# A Nanobody on the Small Subunit of Acetolactate Synthase

The target is the small subunit of acetolactate synthase from *Psychrilyobacter*; the sequence shown may be one domain of it.

Target sequence: MREYQVLVIMKDIPGVLSKISGLFSKRGFNINGITSGVSERDGFFRMTISVIGNKKIIEQIKKQVAKLVDVVEVQIFDKERTIKRELILVKIKTDFKTRTELIEVAEIFKGKIIDISHESLIIELIGDLDKIDGFLRLVQKFEVLEISRTGITAMHRGEKQ

Starting nanobody: QVQLQESGGGLEQPGGSLRLSCATSGVTGRLVENGWYRQAPGKQRELVATFYDGVREYYADFVEGRFTISRDNAKNTVYLQMNGLRPEDTAVYYCHALIFDSATGTITQYWGQGTQVTVSS

Folding the sequences together gives this model.
């Protein structure tokens, strides 16, 4: 079992997200996240879907999504030639004794401190899966209050589209 | 460039006094926190006193009312008045600042180079 990213290009029309979510719900696919937005082509929507599964499950997803009438492209991202990034916001409980250590941890990971209050701070982190997971493991020793994750966005390296 | 310049350290007797100063320059954003940490040999750096949330003051428990933090906004300088000095106050004292940069929406931590305070036993 591993995490795959699936690219879906579809028409930017009302109800398209509902169709995708309905398919995944009906088939019981294990989704870690969905990231979407307008694409570089007018009228088209780009979605990156993170799925836990094996090659058989991923091929099933590709086939099923491709049958949707408003979907124009479905690809499974190649592990070796794909750029993957996620943005997270993490709110962590702090006090004056623990704050400087936590800020130093954020700096090691090239994270940004976005907010500080009496008893908390918020760290923004952008990175690949390993960087994000490594950071989240390291801050487990602190009291994490909230995590907000965008989900992974992805793009092939080089000239491949 | 943000720079923090400490001064005022030195050698004192038990019960004596010192006043530390930290001049801040190069700040283009908002000063969120500004104060003092210390580090004795073989120990971790620990908070002594700081201004936070604009105008609020925080003192570590070990200060026990002996130190007072103050600020001169016209000089961009924070002070630590240290009275009733004890040998256990011997440490390098570091100026510390958290500065919000509105252009990036982030907060950055800055440290001074440190000033030595020594209280004879």
């Amino acid at each position: 079992m591993r995490e795959y990213q699936v690219l879906v290009i579809m028409k930017d029309i009302p109800g398209v997200l509902s169709k995708i979510s309905g398919l995944f719900s009906k088939r019981g696919f294990n989704i870690n996240g969905i990231t979407s937005g307008v694409s570089e082509r007018d009228g088209f929507f780009r979605m990156t879907i993170s799925v836990i599964g094996n090659k058989k499950i991923i091929e099933q997803i590709k086939k099923q999504v491709a049958k949707l009438v408003d979907v124009v492209e479905v690809q499974i991202f190649d592990k070796e030639r794909t750029i993957k990034r996620e943005l997270i916001l993490v709110k962590i409980k702090t006090d004056f004794k623990t704050r400087t250590e936590l800020i130093e941890v954020a700096e090691i990971f090239k994270g940004k401190i976005i907010d500080i209050s009496h008893e908390s701070l918020i760290i923004e982190l952008i990175g690949d899966l390993d960087k994000i997971d490594g950071f989240l493991r390291l801050v487990q020793k602190f009291e994490v209050l909230e995590i907000s994750r965008t989900g992974i966005t992805a793009m092939h390296r080089g000239e491949k589209q | 460039q943000v720079q923090l310049q400490e001064s005022g350290g030195g050698l004192e007797q038990p019960g004596g006094s010192l006043r530390l100063s930290c001049a801040t320059s190069g700040v283009t954003g908002r000063l969120v926190e500004n104060g003092w940490y210390r580090q004795a040999p073989g120990k971790q750096r620990e908070l002594v006193a700081t201004f936070y949330d604009g105008v609020r003051e925080y003192y570590a428990d070990f200060v026990e009312g002996r130190f007072t933090i103050s600020r001169d906004n016209a000089k961009n300088t924070v002070y630590l008045q240290m009275n009733g000095l004890r040998p256990e106050d011997t440490a390098v004292y570091y100026c510390h600042a958290l500065i919000f940069d509105s252009a990036t929406g982030t907060i950055t931590q800055y440290w001074g180079q440190g000033t030595q305070v020594t209280v004879s036993s």

Residues are numbered sequentially along each chain as shown. The structures are computed, and each effect comes from comparing how a structure prediction model rates the interfaces; nothing here was measured.

## CDR3 across the helix and strand

Round 1 makes three mutations in the nanobody, Glu57Ile in CDR2 and Leu98Trp and Thr106Val in CDR3, and predicted affinity is higher. The mutated design becomes the template. At position 98, the starting leucine touches only the target's Ile103, on a helix. Tryptophan keeps that contact and adds Ile113 and Ile116 on the neighboring strand, probably because its large aromatic side chain can cover more of this greasy surface. Residue 106 lies against the target's Lys112 both before and after, and residue 57 has no lasting contact in either form. Elsewhere, the binder's Asp61 gains a salt bridge with the target's Lys97. The three mutations arrive together, so the gain cannot be assigned to tryptophan alone.

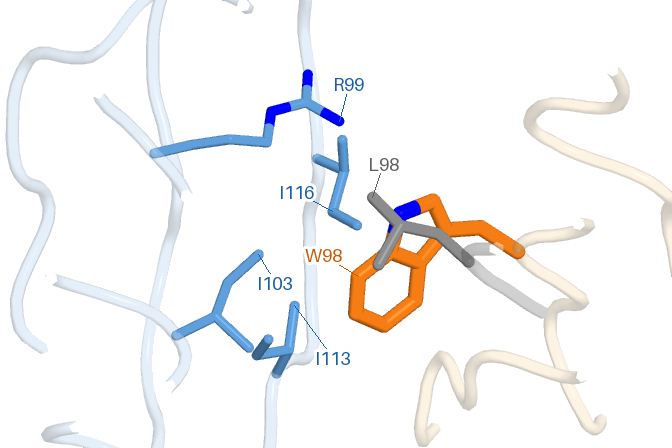
Leu98Trp in the binder, with the old side chain in gray, the new one in orange and the target's Arg99, Ile103, Ile113 and Ile116 in blue. Dashes in these pictures mark polar contacts in a single prediction; the text counts only contacts that most of the models share.

## CDR2 and CDR3 changed together

Round 2 combines Tyr52Leu in CDR2 with Trp98Met and Val106Arg in CDR3, and predicted affinity is far lower. The template stays as it was. In it, Tyr52 rests against the target's Phe96 and His118, Trp98 spans Ile103, Ile113 and Ile116, and Val106 sits against Lys112. With the mutations, the model no longer settles on a reliable arrangement, so no new contacts can be read. One likely problem is charge: Arg106 would bring a positive group toward the positive Lys112. The shares of the other two mutations remain unknown.

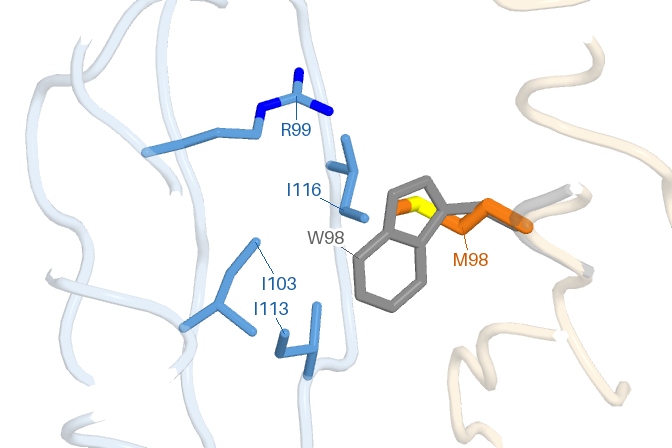
Trp98Met, with the variant laid onto the earlier design's pose, beside the target's Arg99, Ile103, Ile113 and Ile116.

Round 3 pairs Tyr52Gln with Trp98Val, and the modelled interaction becomes much weaker. Neither mutation is kept. The template's Tyr52 offers an aromatic ring to Phe96 and His118, while Trp98 covers the three isoleucines. Glutamine is polar and has no ring, which may suit Phe96 poorly; valine is also far smaller than tryptophan. The prediction gives no dependable placement for either newcomer, and the round does not separate their effects.

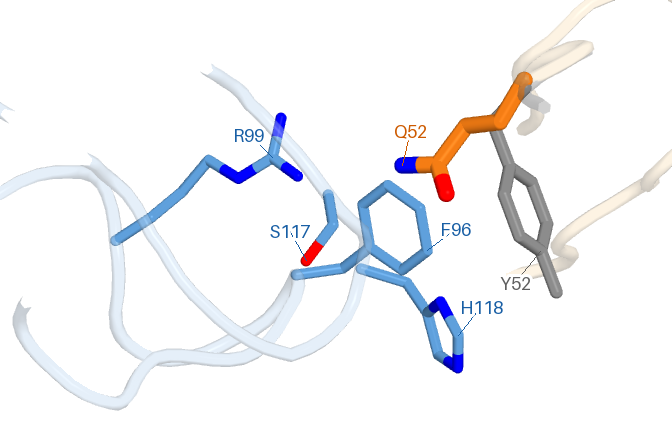
Tyr52Gln, with the variant laid onto the earlier design's pose, beside the target's Phe96, Arg99, Ser117 and His118.

Round 4 introduces Arg56Pro in CDR2 along with Trp98Met and Val106Ser in CDR3, and predicted affinity drops sharply. The template is unchanged. Its Arg56 only grazes the target's His118, so the more substantial contacts at stake are those of Trp98 with the isoleucines and of Val106 with Lys112. Methionine is hydrophobic but lacks tryptophan's broad aromatic surface, a plausible part of the loss. Again the complex is not modelled with confidence, and the three contributions cannot be untangled.

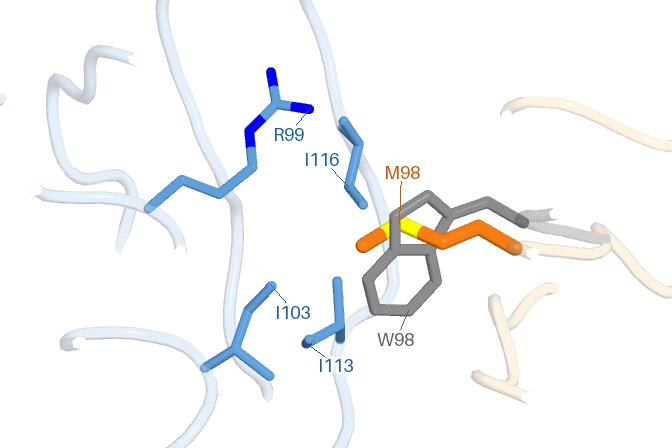
Trp98Met in the binder, beside the target's Arg99, Ile103, Ile113 and Ile116.

Round 5 brings in Tyr58Met from CDR2 and Val106Ile and Ile107Asn from CDR3, and the modelled interaction is far weaker. The template carries on without them. There, Tyr58 lies on the target's Phe96 and Val106 on Lys112. Ile107 does more: its backbone hydrogen-bonds with the backbone of Ile113, and its side chain contacts Ile113, Ile114 and Asp115. Asparagine would put a polar side chain where an isoleucine had met two others, which is a reasonable suspect. No trustworthy pose emerges to test that idea, and the other mutations may matter too.

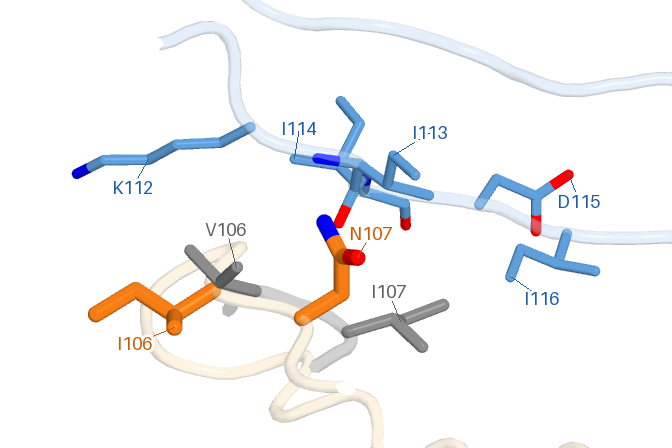
Ile107Asn and Val106Ile, with the variant laid onto the earlier design's pose, beside the target's Lys112, Ile113, Ile114, Asp115 and Ile116.

## Position 52 beside Phe96 and His118

Round 6 is a single mutation, Tyr52Trp, and predicted affinity is lower. Tyrosine therefore stays in the template. Both aromatic side chains meet the same two target residues, Phe96 and His118, so the listed contacts do not explain the decline. Tryptophan's greater bulk may fit less comfortably here, but that is only an inference. The single change does show that keeping an aromatic ring at this position is not enough to keep the predicted strength.

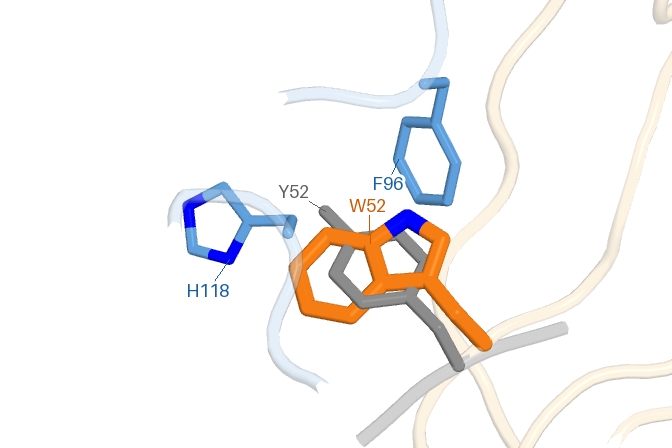
Tyr52Trp in the binder, beside the target's Phe96 and His118.

Round 7 joins Tyr52Leu to Ile107Pro, and the modelled interaction is greatly weakened. The template keeps both original residues. Tyr52 contributes its contacts with Phe96 and His118, while Ile107 supplies the backbone hydrogen bond to Ile113 as well as contacts with Ile113, Ile114 and Asp115. Proline restricts the backbone and lacks its N–H group, so it may be a poor choice where the backbone itself takes part. With no settled pose and two mutations at once, the cause stays open.

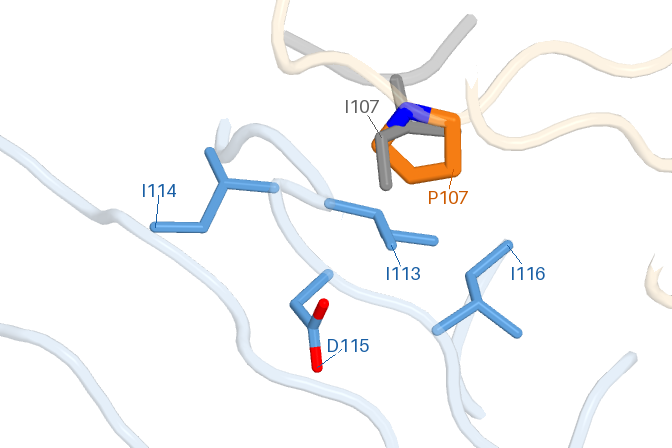
Ile107Pro in the binder, beside the target's Ile113, Ile114, Asp115 and Ile116.

## The Arg99 salt bridge and the CDR3 flank

Round 8 tests Glu33Trp in CDR1 with Gly105Trp and Gln109Lys in CDR3, and predicted affinity is far lower. All three are left out of the template. Glu33 forms a salt bridge with the target's Arg99, which an uncharged tryptophan cannot do; losing that charge pair probably hurts. The other two positions begin with little contact: Gly105 just reaches Ile114, and Gln109 lightly meets Ile103 and Glu107. The model finds no stable arrangement for the new side chains, so their separate effects are hidden.

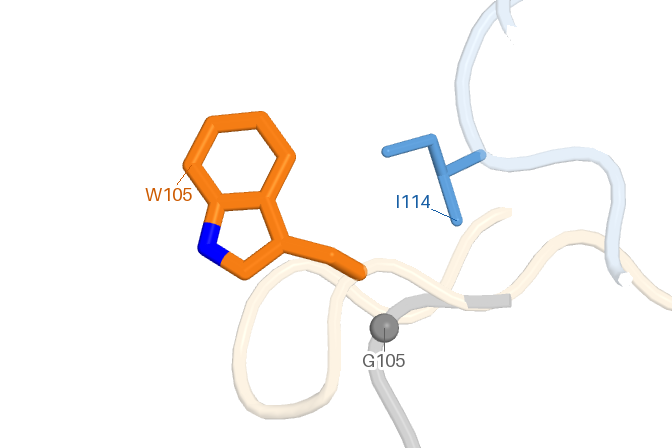
Gly105Trp, with the variant laid onto the earlier design's pose, beside the target's Ile114.

## The CDR2 patch

Round 9 makes Tyr52Leu alone, and the modelled interaction is much weaker. The template retains tyrosine. Here the loss belongs to one mutation: on this template, replacing Tyr52 with leucine is enough to remove a confident complex. Tyrosine's ring had contacted Phe96 and His118, and leucine, though hydrophobic, has no aromatic face to offer them. That may contribute, but without a clear pose the reason remains tentative.

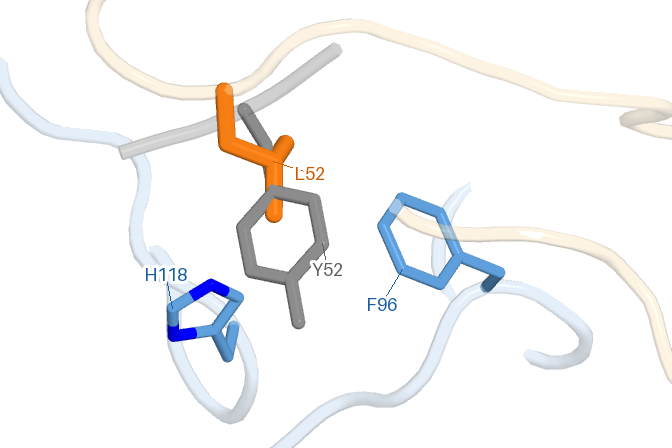
Tyr52Leu in the binder, beside the target's Phe96 and His118.

Round 10 combines Tyr52Val with Val106Ala, and predicted affinity is lower. The template is not altered. This time the complex can be read: Val52 has no lasting contact with the target, whereas Ala106 still lies against Lys112, as Val106 did. The visible loss is thus at position 52, where valine is probably too small to replace tyrosine's reach to Phe96 and His118. The smaller alanine could still carry some of the cost.

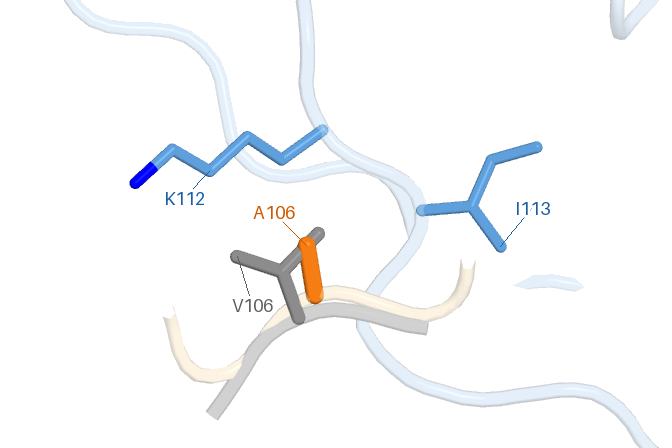
Val106Ala in the binder, beside the target's Lys112 and Ile113.

Round 11 tries Tyr52Glu by itself, and the modelled interaction gets weaker. Tyr52 remains in the template. Glutamate's side chain hydrogen-bonds to His118, including its backbone, and stays in contact with that residue, but the contact with Phe96 is gone. A charged group is likely a poor partner for that hydrophobic ring. Farther away, the model also loses the salt bridge between the binder's Asp61 and the target's Lys97, and Ile107's side-chain contact with Ile113. New hydrogen bonds do not make up the difference in this prediction.

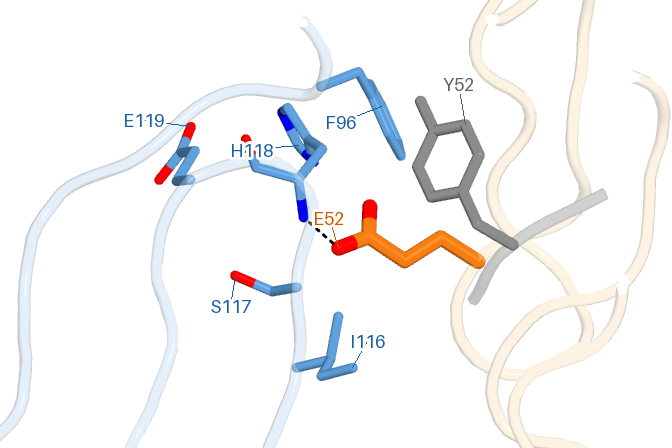
Tyr52Glu in the binder, beside the target's Phe96, Ile116, Ser117, His118 and Glu119.

Round 12 places Tyr52Leu and Tyr58His together in CDR2, and predicted affinity is lower. Neither enters the template. Leu52 is modelled against Phe96 and His118, just as Tyr52 was, and His58 still meets Phe96, just as Tyr58 did. The recorded difference lies elsewhere: Asp61 no longer forms its salt bridge with Lys97. Losing that charge pair may account for some of the decline, though the contacts do not show why these mutations would disturb it.

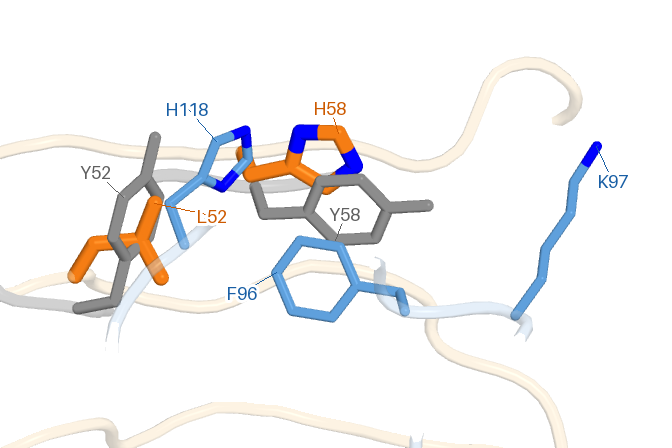
Tyr52Leu and Tyr58His in the binder, beside the target's Phe96, Lys97 and His118.

Round 13 combines Tyr52Leu with Arg56Ile, and predicted affinity is higher. Both mutations pass into the template. Leu52 contacts Phe96 and His118 and also reaches Ser117, while Ile56 lies against His118, which Arg56 had only grazed. Since Tyr52Leu alone weakened the same template greatly, Arg56Ile makes the difference in leucine's company. A plausible reason is that two neighboring hydrophobic side chains cover this patch better than leucine beside a charged arginine. Arg56Ile has not been tested with Tyr52 in place.

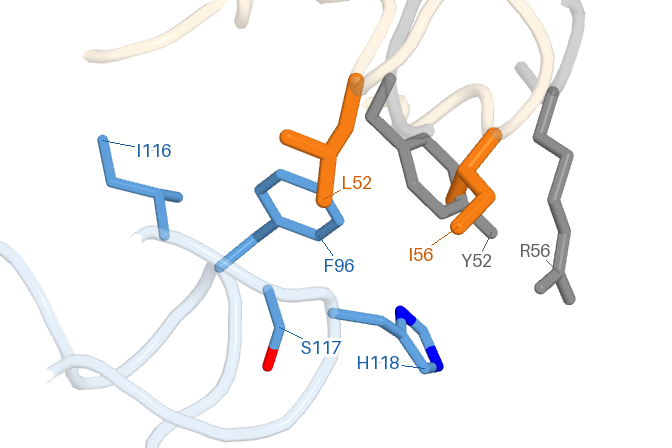
Tyr52Leu and Arg56Ile in the binder, beside the target's Phe96, Ile116, Ser117 and His118.

## CDR1 and the outer part of CDR3

Round 14 changes Val32Ile in CDR1, and predicted affinity is essentially unchanged. The template keeps valine. Both side chains make only slight contact with the target's Ile116. Isoleucine is slightly larger but equally nonpolar, so a small effect is unsurprising at such a marginal contact.

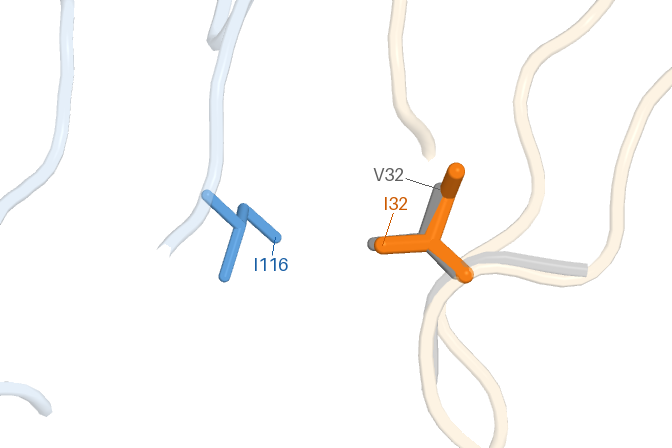
Val32Ile in the binder, beside the target's Ile116.

Round 15 changes Phe100Arg in CDR3, and the modelled interaction gets stronger. Arginine joins the template. Phe100 has no lasting target contact, while Arg100 comes lightly against Ile114 and Asp115. Its positive charge may be favorable near the negative Asp115, but no salt bridge is recorded and the contact is slight, so this explanation is tentative.

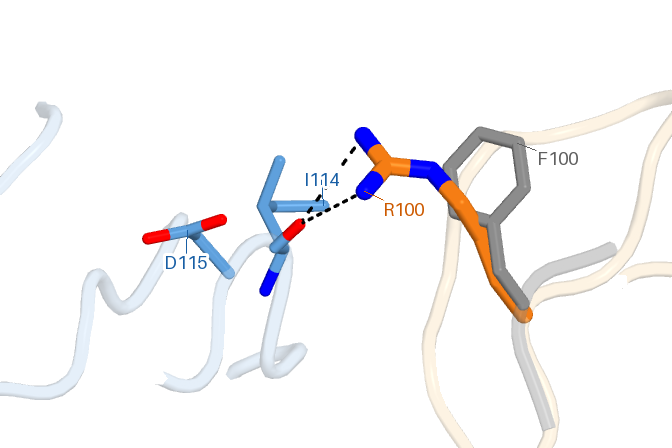
Phe100Arg in the binder, beside the target's Ile114 and Asp115.

The design from this round is the overall best, with a predicted affinity far higher than the starting nanobody's. It carries Tyr52Leu, Arg56Ile, Glu57Ile, Leu98Trp, Phe100Arg and Thr106Val.

Final nanobody: QVQLQESGGGLEQPGGSLRLSCATSGVTGRLVENGWYRQAPGKQRELVATFLDGVIIYYADFVEGRFTISRDNAKNTVYLQMNGLRPEDTAVYYCHAWIRDSATGVITQYWGQGTQVTVSS

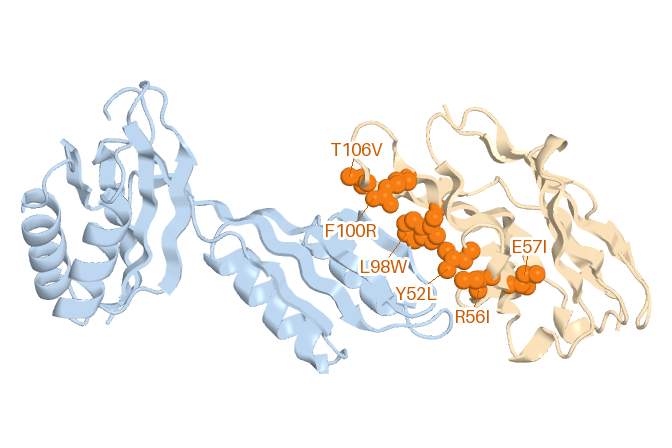
The whole final complex, with the target in pale blue, the binder in pale orange and the side chains that differ from the start as orange spheres.

## What this target wants from a binder

The predictions favor a hydrophobic CDR3 center flanked by well-placed charges. At position 98, a broad aromatic side chain suits the target's Ile103, Ile113 and Ile116; tryptophan is the residue carried forward, and every round that shrinks it does much worse, though always alongside other mutations. At 107, isoleucine combines side-chain contacts with a backbone hydrogen bond to Ile113. Asparagine and proline both appear in much weaker designs, but neither was tested alone.

CDR2 needs to be designed as a unit. Against Phe96 and His118, Leu52 is favored with Ile56 beside it, but not with Arg56. With Arg56 present, tyrosine is the best residue tried at 52, and tryptophan and glutamate are each worse on their own. Tyr58 also covers Phe96 and is best left in place on present evidence.

Charge matters around this core. Glu33 pairs with Arg99, and Asp61 pairs with Lys97; both are worth preserving. Arg100 near Asp115 is favored, for reasons less certain. At 106, beside Lys112, valine is the residue retained, and a positive charge there looks unwise, though its effect was never isolated. The main things to avoid are trimming Trp98, disrupting Ile107, and judging a CDR2 mutation without regard to its neighbors.